Scientist: The target is a YhcH/YjgK/YiaL family protein from Desulfovibrio, possibly one domain of it: MILDRLENWSRYFSSPLMDQVRACLAGLGPDSALGERPIQDRDAWVNVFEGRLRPLDQALFEAHRIYADVQVVLAGQDSCGWAPLAGLVPQGEYDPAKDVAFFQLPSSPPDFFTLQPGLFAVFFPDDGHLPQIGGPGTVLKAVAKIRVDLLK
The first parent is a nanobody, numbered sequentially along its chain: QVQLVESGGGLVQAGGSLRLSCAASERTDDINAMGWFRQAPGKEREFVAAITLTRGRTDYADSVKGRFTISRDNNKNTISLQMNSLKPEDTAVYYCAARFGNGSPRREDDYDHWGQGTQVTVSS

Computed backbone of the complex, before any changes:
């Protein structure tokens, strides 16, 4: 996974597609309208949404197979758990329509980081992630979905 | 399971007003957003309006902006759609929908539960 400041984006990505994704994310703020913003067909888009913070015991790890996540907080903050996918136990089946699989919480506490405005996180398919932990409260987020084979 | 119950549909003359309501039966703390979609005869179902139950942020289809107002009652997980300046083109079955997870206000596939629908008919 990647965690860095948005201004350091070019350390990781240099393609025209990822330049467009960065430009979209950089233009978002606390007053941005909710909803999807297309970047390139089904290859990449950005969704802005309000999320609920949730207690750890009500959460599952998630991972995606087709798309990588780029997650940015626009208002509030997101305590996000991370674990290598290989060590996680599946819960239920992969949903191909939503490109998501869920995993049980491990018995030992996972690693956590705080995603704040100005940071971005990238979760690849092998990254189990556990976003929006804490609360009660809400967070305004942008999530870019990019086909993994196009991440350059 | 959450059940959604719509009310307030009916027949109205063009230029008139109607107020739709939708109540969620249970587990209202888990609902992130509710919204309205509509389907006219022979057409695909289309987005009308949505509101988050977190902070009350709204989104409206361009065809209804300035005429329709979505609102919520925080204590009852009830949403309302005030429809003013109604046009014959607003004639449709109106469906209430609820979304539990993260999602886009306009995407039907992001909504987990749907009401049975209520008919709105606007006569010229």
């Amino acid at each position: 996974m990647i965690l860095d400041r948005l201004e350091n984006w070019s350390r990781y990505f240099s393609s025209p597609l990822m330049d467009q994704v960065r430009a979209c994310l950089a233009g978002l703020g606390p007053d941005s309208a909710l909803g999807e913003r297309p970047i390139q067909d089904r290859d990449a888009w950005v969704n802005v949404f309000e999320g609920r913070l949730r207690p750890l015991d009500q959460a599952l790890f998630e991972a995606h197979r087709i798309y990588a996540d780029v997650q940015v907080v626009l208002a509030g903050q997101d305590s996000c758990g991370w674990a290598p996918l290989a060590g996680l136990v599946p819960q239920g089946e992969y949903d191909p329509a939503k490109d998501v699989a869920f995993f049980q919480l491990p018995s030992s506490p996972p690693d956590f980081f705080t995603l704040q405005p100005g940071l971005f996180a990238v979760f690849f398919p092998d990254d189990g992630h556990l976003p929006q932990i804490g609360g009660p409260g809400t967070v305004l987020k942008a999530v870019a979905k990019i086909r993994v084979d196009l991440l350059k | 399971q959450v059940q959604l119950v719509e009310s307030g549909g009916g027949l109205v003359q063009a230029g008139g007003s109607l107020r739709l309501s939708c109540a969620a039966s249970e587990r209202t703390d888990d609902i992130n957003a509710m919204g309205w979609f509509r389907q006219a005869p022979g057409k695909e179902r289309e987005f009308v309006a949505a509101i988050t139950l977190t902070r009350g942020r709204t989104d409206y289809a361009d065809s209804v902006k300035g005429r329709f107002t979505i609102s919520r009652d925080n204590n009852k997980n009830t949403i309302s759609l005030q429809m003013n300046s109604l046009k014959p083109e607003d004639t449709a079955v109106y469906y209430c929908a609820a979304r539990f997870g993260n999602g886009s206000p306009r995407r039907e596939d992001d909504y987990d539960h749907w009401g049975q629908g209520t008919q709105v008919t606007v006569s010229s």
Structures and outcomes here are all computed; "better" and "worse" reflect predicted interface scores, not measured affinities.

Scientist: The first candidate carries G56S, in the second binding loop, CDR2. Tighter or looser binding after that mutation?

Colleague: Looser, by prediction, so the parent stays. Serine gives a bare glycine position a small polar side chain. The model doesn't settle on a reliable placement for either the parent or this candidate, so there are no contacts to explain the drop. The extra bulk or the reduced backbone freedom might matter, but that is a guess.

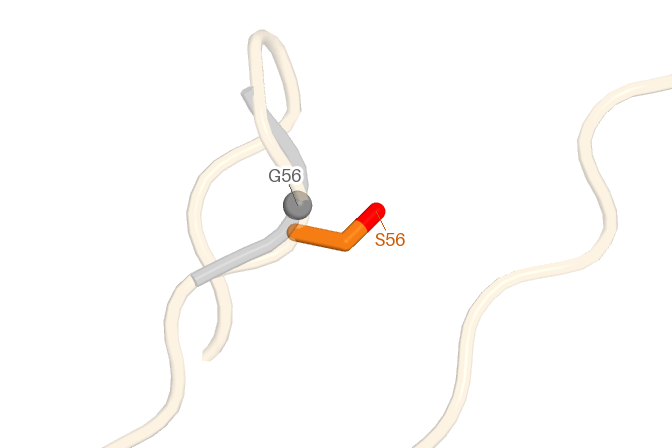
G56S in close-up, with the old side chain gray and the new one orange; no target residue (these would be blue) is close enough to be drawn. Each close-up shows one of several predicted models, with close polar atoms joined by dashes; some don't hold up in repeat predictions, and the text doesn't count them.

Scientist: Next is T52Y, also in CDR2. What does it do to the binder's affinity for the target?

Colleague: It lowers it, according to the prediction, and the parent is kept. Tyrosine keeps a hydroxyl but adds a large aromatic ring. Neither version is docked with confidence, so the contacts can't say why. One possible reading is that the ring is too big for this spot.

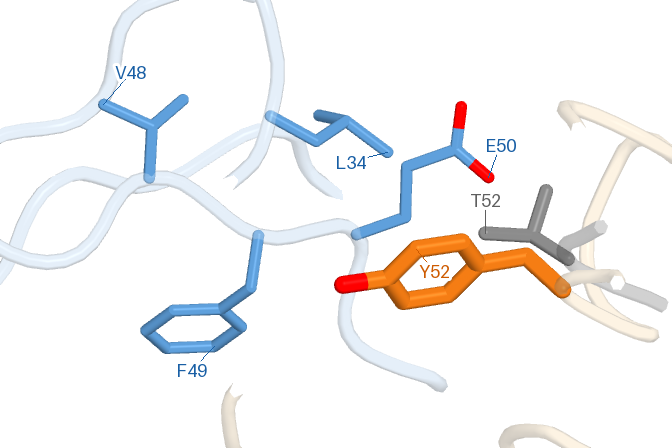
T52Y in close-up, with the target's L34, V48, F49 and E50.

Scientist: This candidate combines four mutations: D29E in CDR1, R55Q and G56N in CDR2, and S104Y in CDR3. How does the set look for binding?

Colleague: Poor; predicted binding deteriorates, and the parent is unchanged. D29E keeps the negative charge on a longer side chain, R55Q gives up a positive charge, G56N adds a polar side chain, and S104Y swaps a small one for a large ring. With no dependable placement before or after, nothing shows which of the four does the harm.

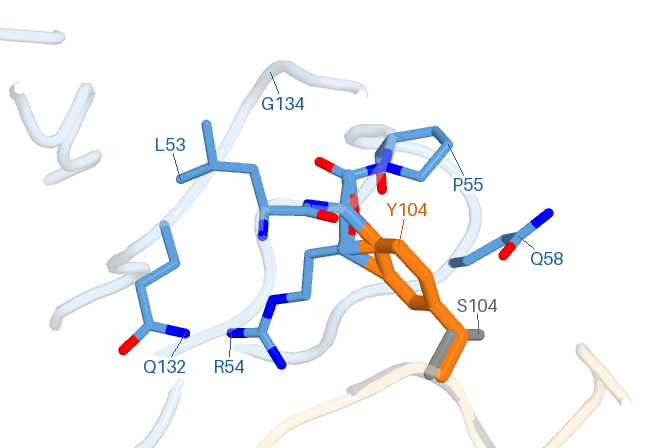
S104Y in close-up, the old binder laid onto the new pose, with the target's L53, R54, P55, Q58, Q132 and G134.

Scientist: P105K, alone, in CDR3. Classify its effect on interface affinity: enhancing, neutral, or detrimental?

Colleague: Detrimental, as predicted, so the parent carries on. A rigid, mostly nonpolar proline becomes a long, positively charged lysine. The model is unsure where either version sits. If this position faces a greasy part of the target, a charge would suit it badly, but the contacts can't confirm that here.

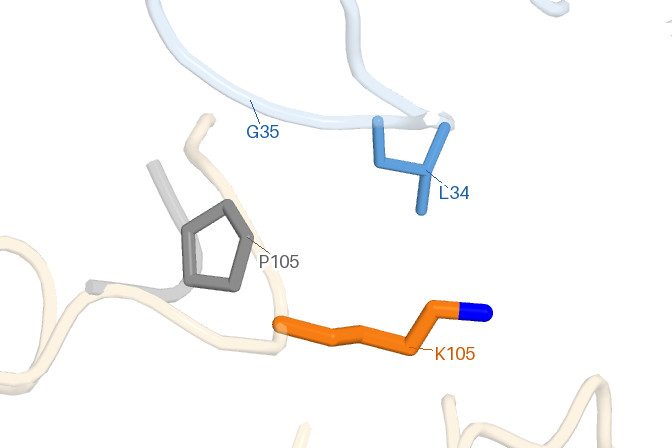
P105K in close-up, with the target's L34 and G35.

Scientist: Four together again: I31W in CDR1, R55K and R57T in CDR2, and G103T in CDR3. Rate the set: helps, hurts, or neutral?

Colleague: Hurts, in the prediction, and the parent remains. I31W enlarges a hydrophobic side chain, R55K keeps the positive charge, R57T removes one, and G103T puts a side chain where there was none. No trustworthy contacts exist on either side of the change, so the blame can't be divided.

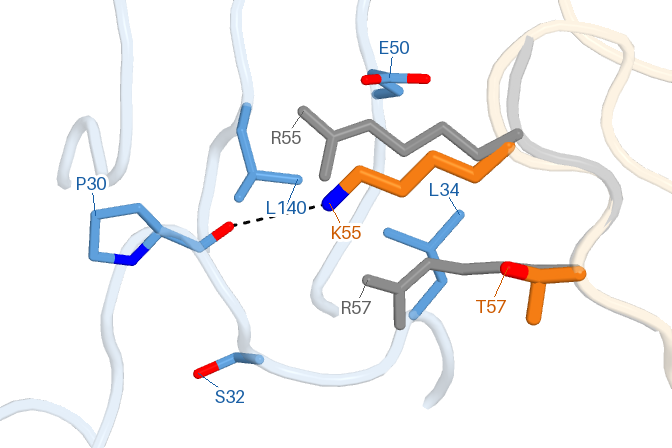
R57T and R55K in close-up, the old binder laid onto the new pose, with the target's P30, S32, L34, E50 and L140.

Scientist: Now T54V in CDR2 with N102I, G103Y and R107H in CDR3. Could these cost the binder some of its grip on the target?

Colleague: Yes, the predicted grip loosens, and the parent holds its place. T54V and N102I trade polar side chains for greasy ones, G103Y adds a large ring, and R107H weakens or removes a positive charge. Again the placement is too uncertain to read contacts from, and the four can't be separated.

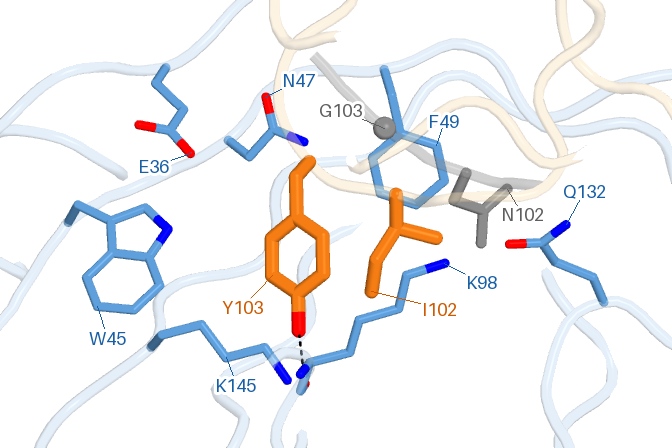
G103Y and N102I in close-up, with the target's E36, W45, N47, F49, K98, Q132 and K145.

Scientist: G103N on its own, then. Tighter or looser binding?

Colleague: Looser, the model expects, so the parent stays put. Asparagine is polar and only moderately sized, yet it still ranks below glycine. There is no reliable pose to compare, but a side chain of any kind may be unwelcome at this point in CDR3.

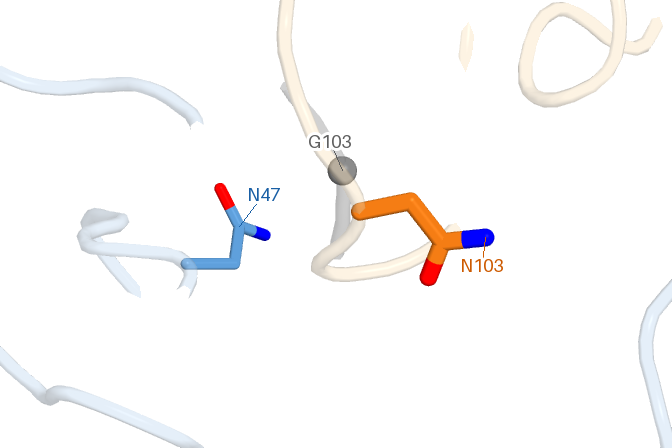
G103N in close-up, with the target's N47.

Scientist: What does T54L, in CDR2, do to the binder's affinity for the target?

Colleague: Lowers it, by prediction; the parent is retained. Leucine is larger than threonine and has lost the hydroxyl, so it can't hydrogen-bond through its side chain. That may be the problem if the position faces polar groups, though neither model is firm enough to show it.

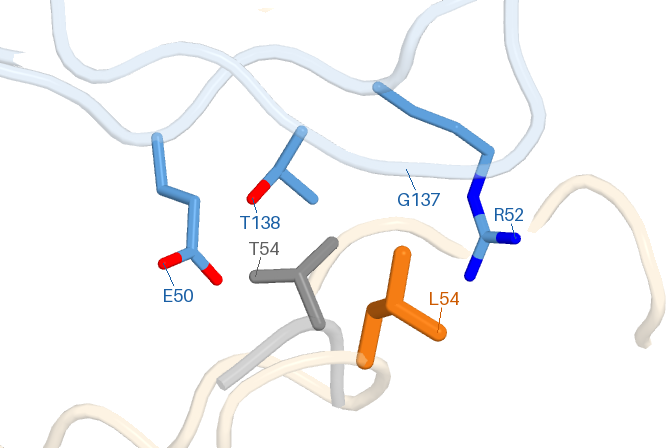
T54L in close-up, with the target's E50, R52, G137 and T138.

Scientist: The next candidate has T54D in CDR2, plus R99L, N102D and P105V in CDR3. How does it look for binding?

Colleague: Promising: predicted binding improves, and all four mutations go into the new parent. Contacts can now be read. D54 rests against the target's T138 and hydrogen-bonds to it, although it also sits near E50, which has the same negative charge. D102 lies on the target's F49 and hydrogen-bonds to Q132. V105 only grazes L34 and G35, and L99 has no lasting contact. The two aspartates probably contribute through those polar contacts, but the mutations came together, so none can claim the gain.

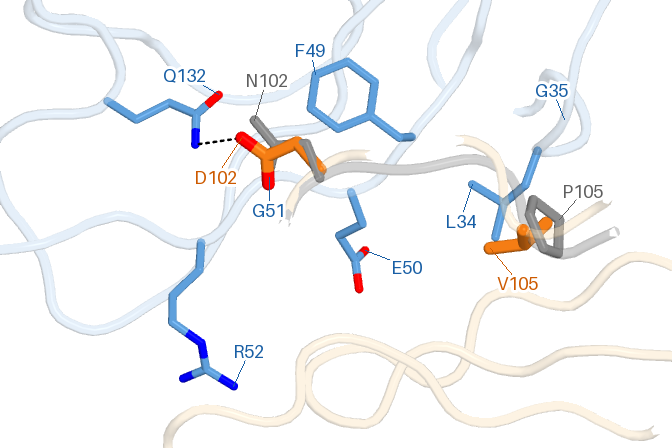
N102D and P105V in close-up, with the target's L34, G35, F49, E50, G51, R52 and Q132.

Scientist: A33L, in CDR1. Classify its effect: enhancing, neutral, or detrimental?

Colleague: Enhancing, and by a large margin in the prediction, so L33 joins the parent. The contacts don't explain it. Neither alanine nor leucine at 33 holds on to the target, and some contacts elsewhere disappear: a backbone hydrogen bond from I31 to the target's R52, one from R55 to T138, and D59's contact with L34. Perhaps the larger hydrophobic side chain steadies the binder from within.

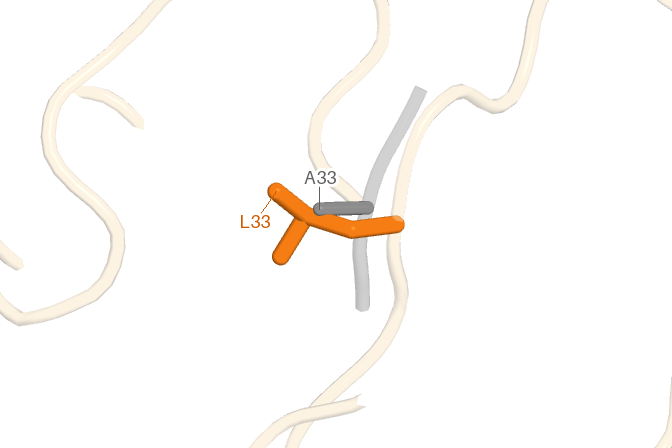
A33L in close-up; no target residue is close enough to be drawn.

Scientist: R107N, in CDR3. Helps, hurts, or neutral?

Colleague: Neutral; the predicted ranking is about the same, and the parent keeps R107. Arginine forms a salt bridge with the target's E36, while the uncharged asparagine touches nothing steadily. Losing an opposite-charge pair at no clear cost suggests that this one adds little to the predicted binding.

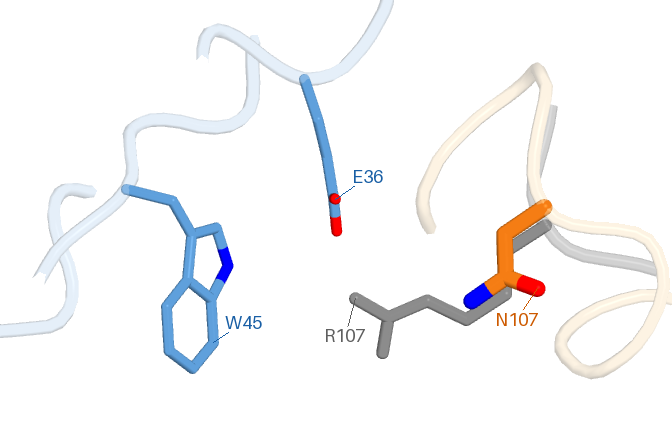
R107N in close-up, with the target's E36 and W45.

Scientist: Could I31F, in CDR1, cost the binder some of its grip on the target?

Colleague: Yes, the predicted grip loosens, and I31 stays in the parent. Isoleucine makes only slight contact with the target's R52, and phenylalanine makes none that lasts. So small a loss hardly accounts for the result; the bulkier aromatic ring may simply fit less well here.

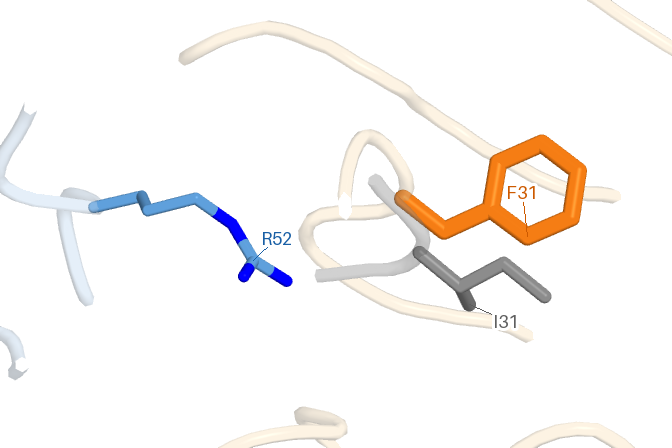
I31F in close-up, with the target's R52.

Scientist: Four at once: D29T and N32G in CDR1, R57S in CDR2, G103S in CDR3. Tighter or looser?

Colleague: Much looser, by prediction, so the parent is untouched. In the parent, the backbones of D29 and G103 hydrogen-bond to the target's R52 and N47. N32's side chain bonds to the backbone of E50 and lies against R52. R57 forms a salt bridge with E50, bonds to the backbone of P30, and rests on L34 and L140. With all four changed, the model no longer finds a dependable placement. Serine can't replace arginine's charge, and glycine has no side chain to bond with, but the set doesn't show which loss matters most.

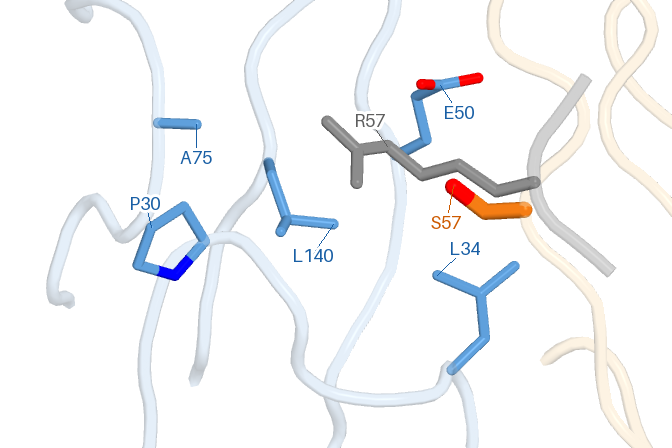
R57S in close-up, with the target's P30, L34, E50, A75 and L140.

Scientist: G103S by itself, then. What does it do to the binder's affinity?

Colleague: Lowers it sharply in the prediction, and G103 stays. The glycine's backbone hydrogen bond to the target's N47 is gone, leaving the serine with only a glancing touch on N47 and F49. R55 also gives up its backbone bond to E50. It gains one to T138 instead, while D59 and D102 pick up contacts with L34 and G51, yet these don't compensate. Even a small side chain seems to be too much here.

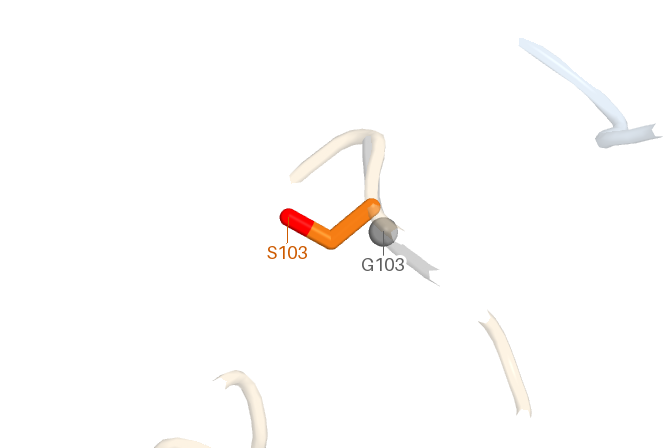
G103S in close-up; no target residue is close enough to be drawn.

Scientist: How does D102L, in CDR3, look for binding?

Colleague: Very poor; predicted binding falls a long way, and the parent keeps D102. The aspartate lies on the target's F49 and hydrogen-bonds to Q132. With leucine, the model loses its confident placement altogether. Leucine has no polar group in its side chain to offer Q132, which likely explains at least part of the drop.

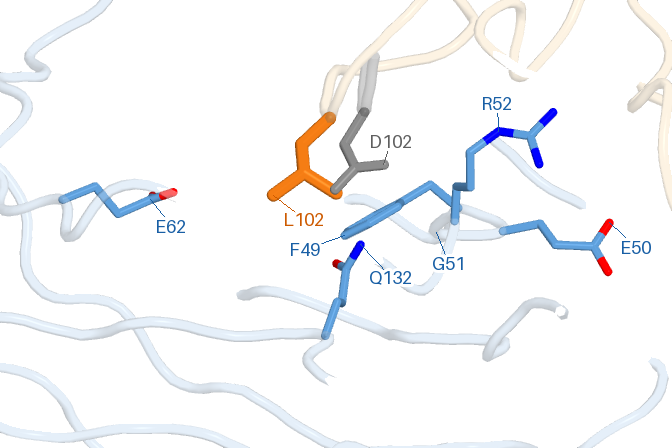
D102L in close-up, with the target's F49, E50, G51, R52, E62 and Q132.

Scientist: L53M, in CDR2. Enhancing, neutral, or detrimental?

Colleague: Enhancing, the prediction says, and M53 enters the parent. Neither side chain makes a steady contact with the target. What changes is next door: D54 gains a hydrogen bond to the backbone of the target's T138. The more flexible methionine may let the loop settle slightly differently, but that is only an inference.

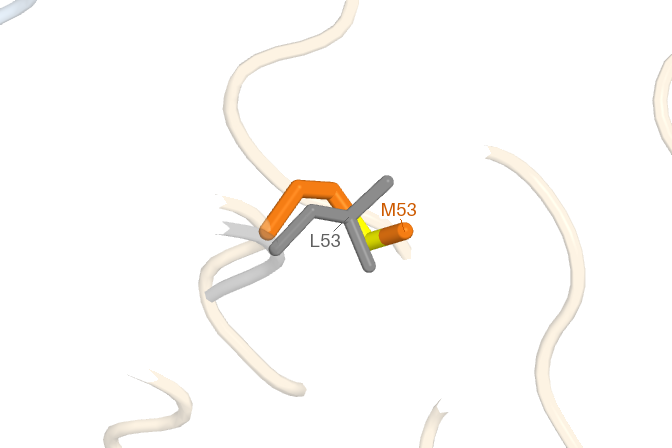
L53M in close-up; no target residue is close enough to be drawn.

Scientist: Now D29Y and N32V in CDR1 with V105P and R107N in CDR3. Rate the set: helps, hurts, or neutral?

Colleague: Hurts, and badly, in the prediction; the parent stands. Y29 loses the backbone hydrogen bond to the target's R52. V32 still lies against E50 and R52, but valine can't make asparagine's hydrogen bond to the E50 backbone. P105 rests on L34 just as V105 does, and N107 drops the contact with E36. Elsewhere, R57 loses its salt bridge with E50 and G103 its bond to N47, while R55 trades its backbone bond to E50 for contacts with A75 and T138. The lost polar contacts probably matter, though the four can't be told apart.

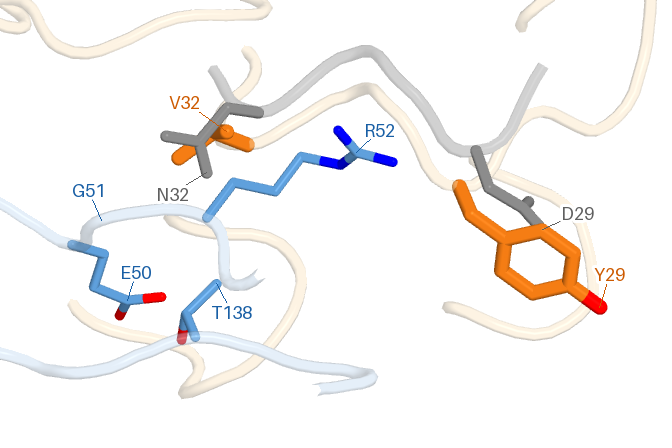
N32V and D29Y in close-up, with the target's E50, G51, R52 and T138.

Scientist: Which design leads overall?

Colleague: The current parent, with A33L, L53M, T54D, R99L, N102D and P105V. It is predicted to be far better than the starting nanobody, and its modelled placement is now confident: QVQLVESGGGLVQAGGSLRLSCAASERTDDINLMGWFRQAPGKEREFVAAITMDRGRTDYADSVKGRFTISRDNNKNTISLQMNSLKPEDTAVYYCAALFGDGSVRREDDYDHWGQGTQVTVSS

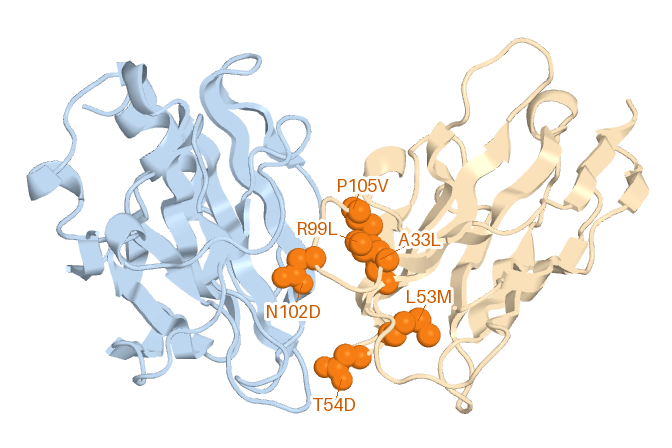
The whole final complex, target pale blue and binder pale orange, with the side chains that differ from the start as orange spheres.

Scientist: So what does this target want from a binder?

Colleague: The predictions favor a polar, well-matched grip around the target's E50 and R52. R57 suits E50 because the charges are opposite, and it also reaches P30, L34 and L140. Both sets that replaced it do worse, though never with R57 changed alone. T52 and N32 hydrogen-bond at E50 too, and D30 pairs its negative charge with R52.

At 102, keep a side chain that can hydrogen-bond: aspartate reaches Q132, the backbone of R52, and F49, while leucine alone is heavily penalized. At 103, keep glycine. Asparagine and serine each rank worse on their own, and threonine and tyrosine do so within sets.

At 54, aspartate reaches T138 despite the nearby like charge of E50, and leucine does worse than the original threonine. The aspartate arrived in a group, so its own share is unproven. At 105, a small hydrophobic residue such as valine suits L34, and lysine looks like a poor choice, but valine against proline was never tested alone.

Positions that don't touch the target count as well: A33L and L53M each help on their own, for reasons the contacts don't show. R107's pairing with E36 looks dispensable. Avoid a bulky ring at 31, where phenylalanine does worse, and be wary of giving up several polar contacts at once.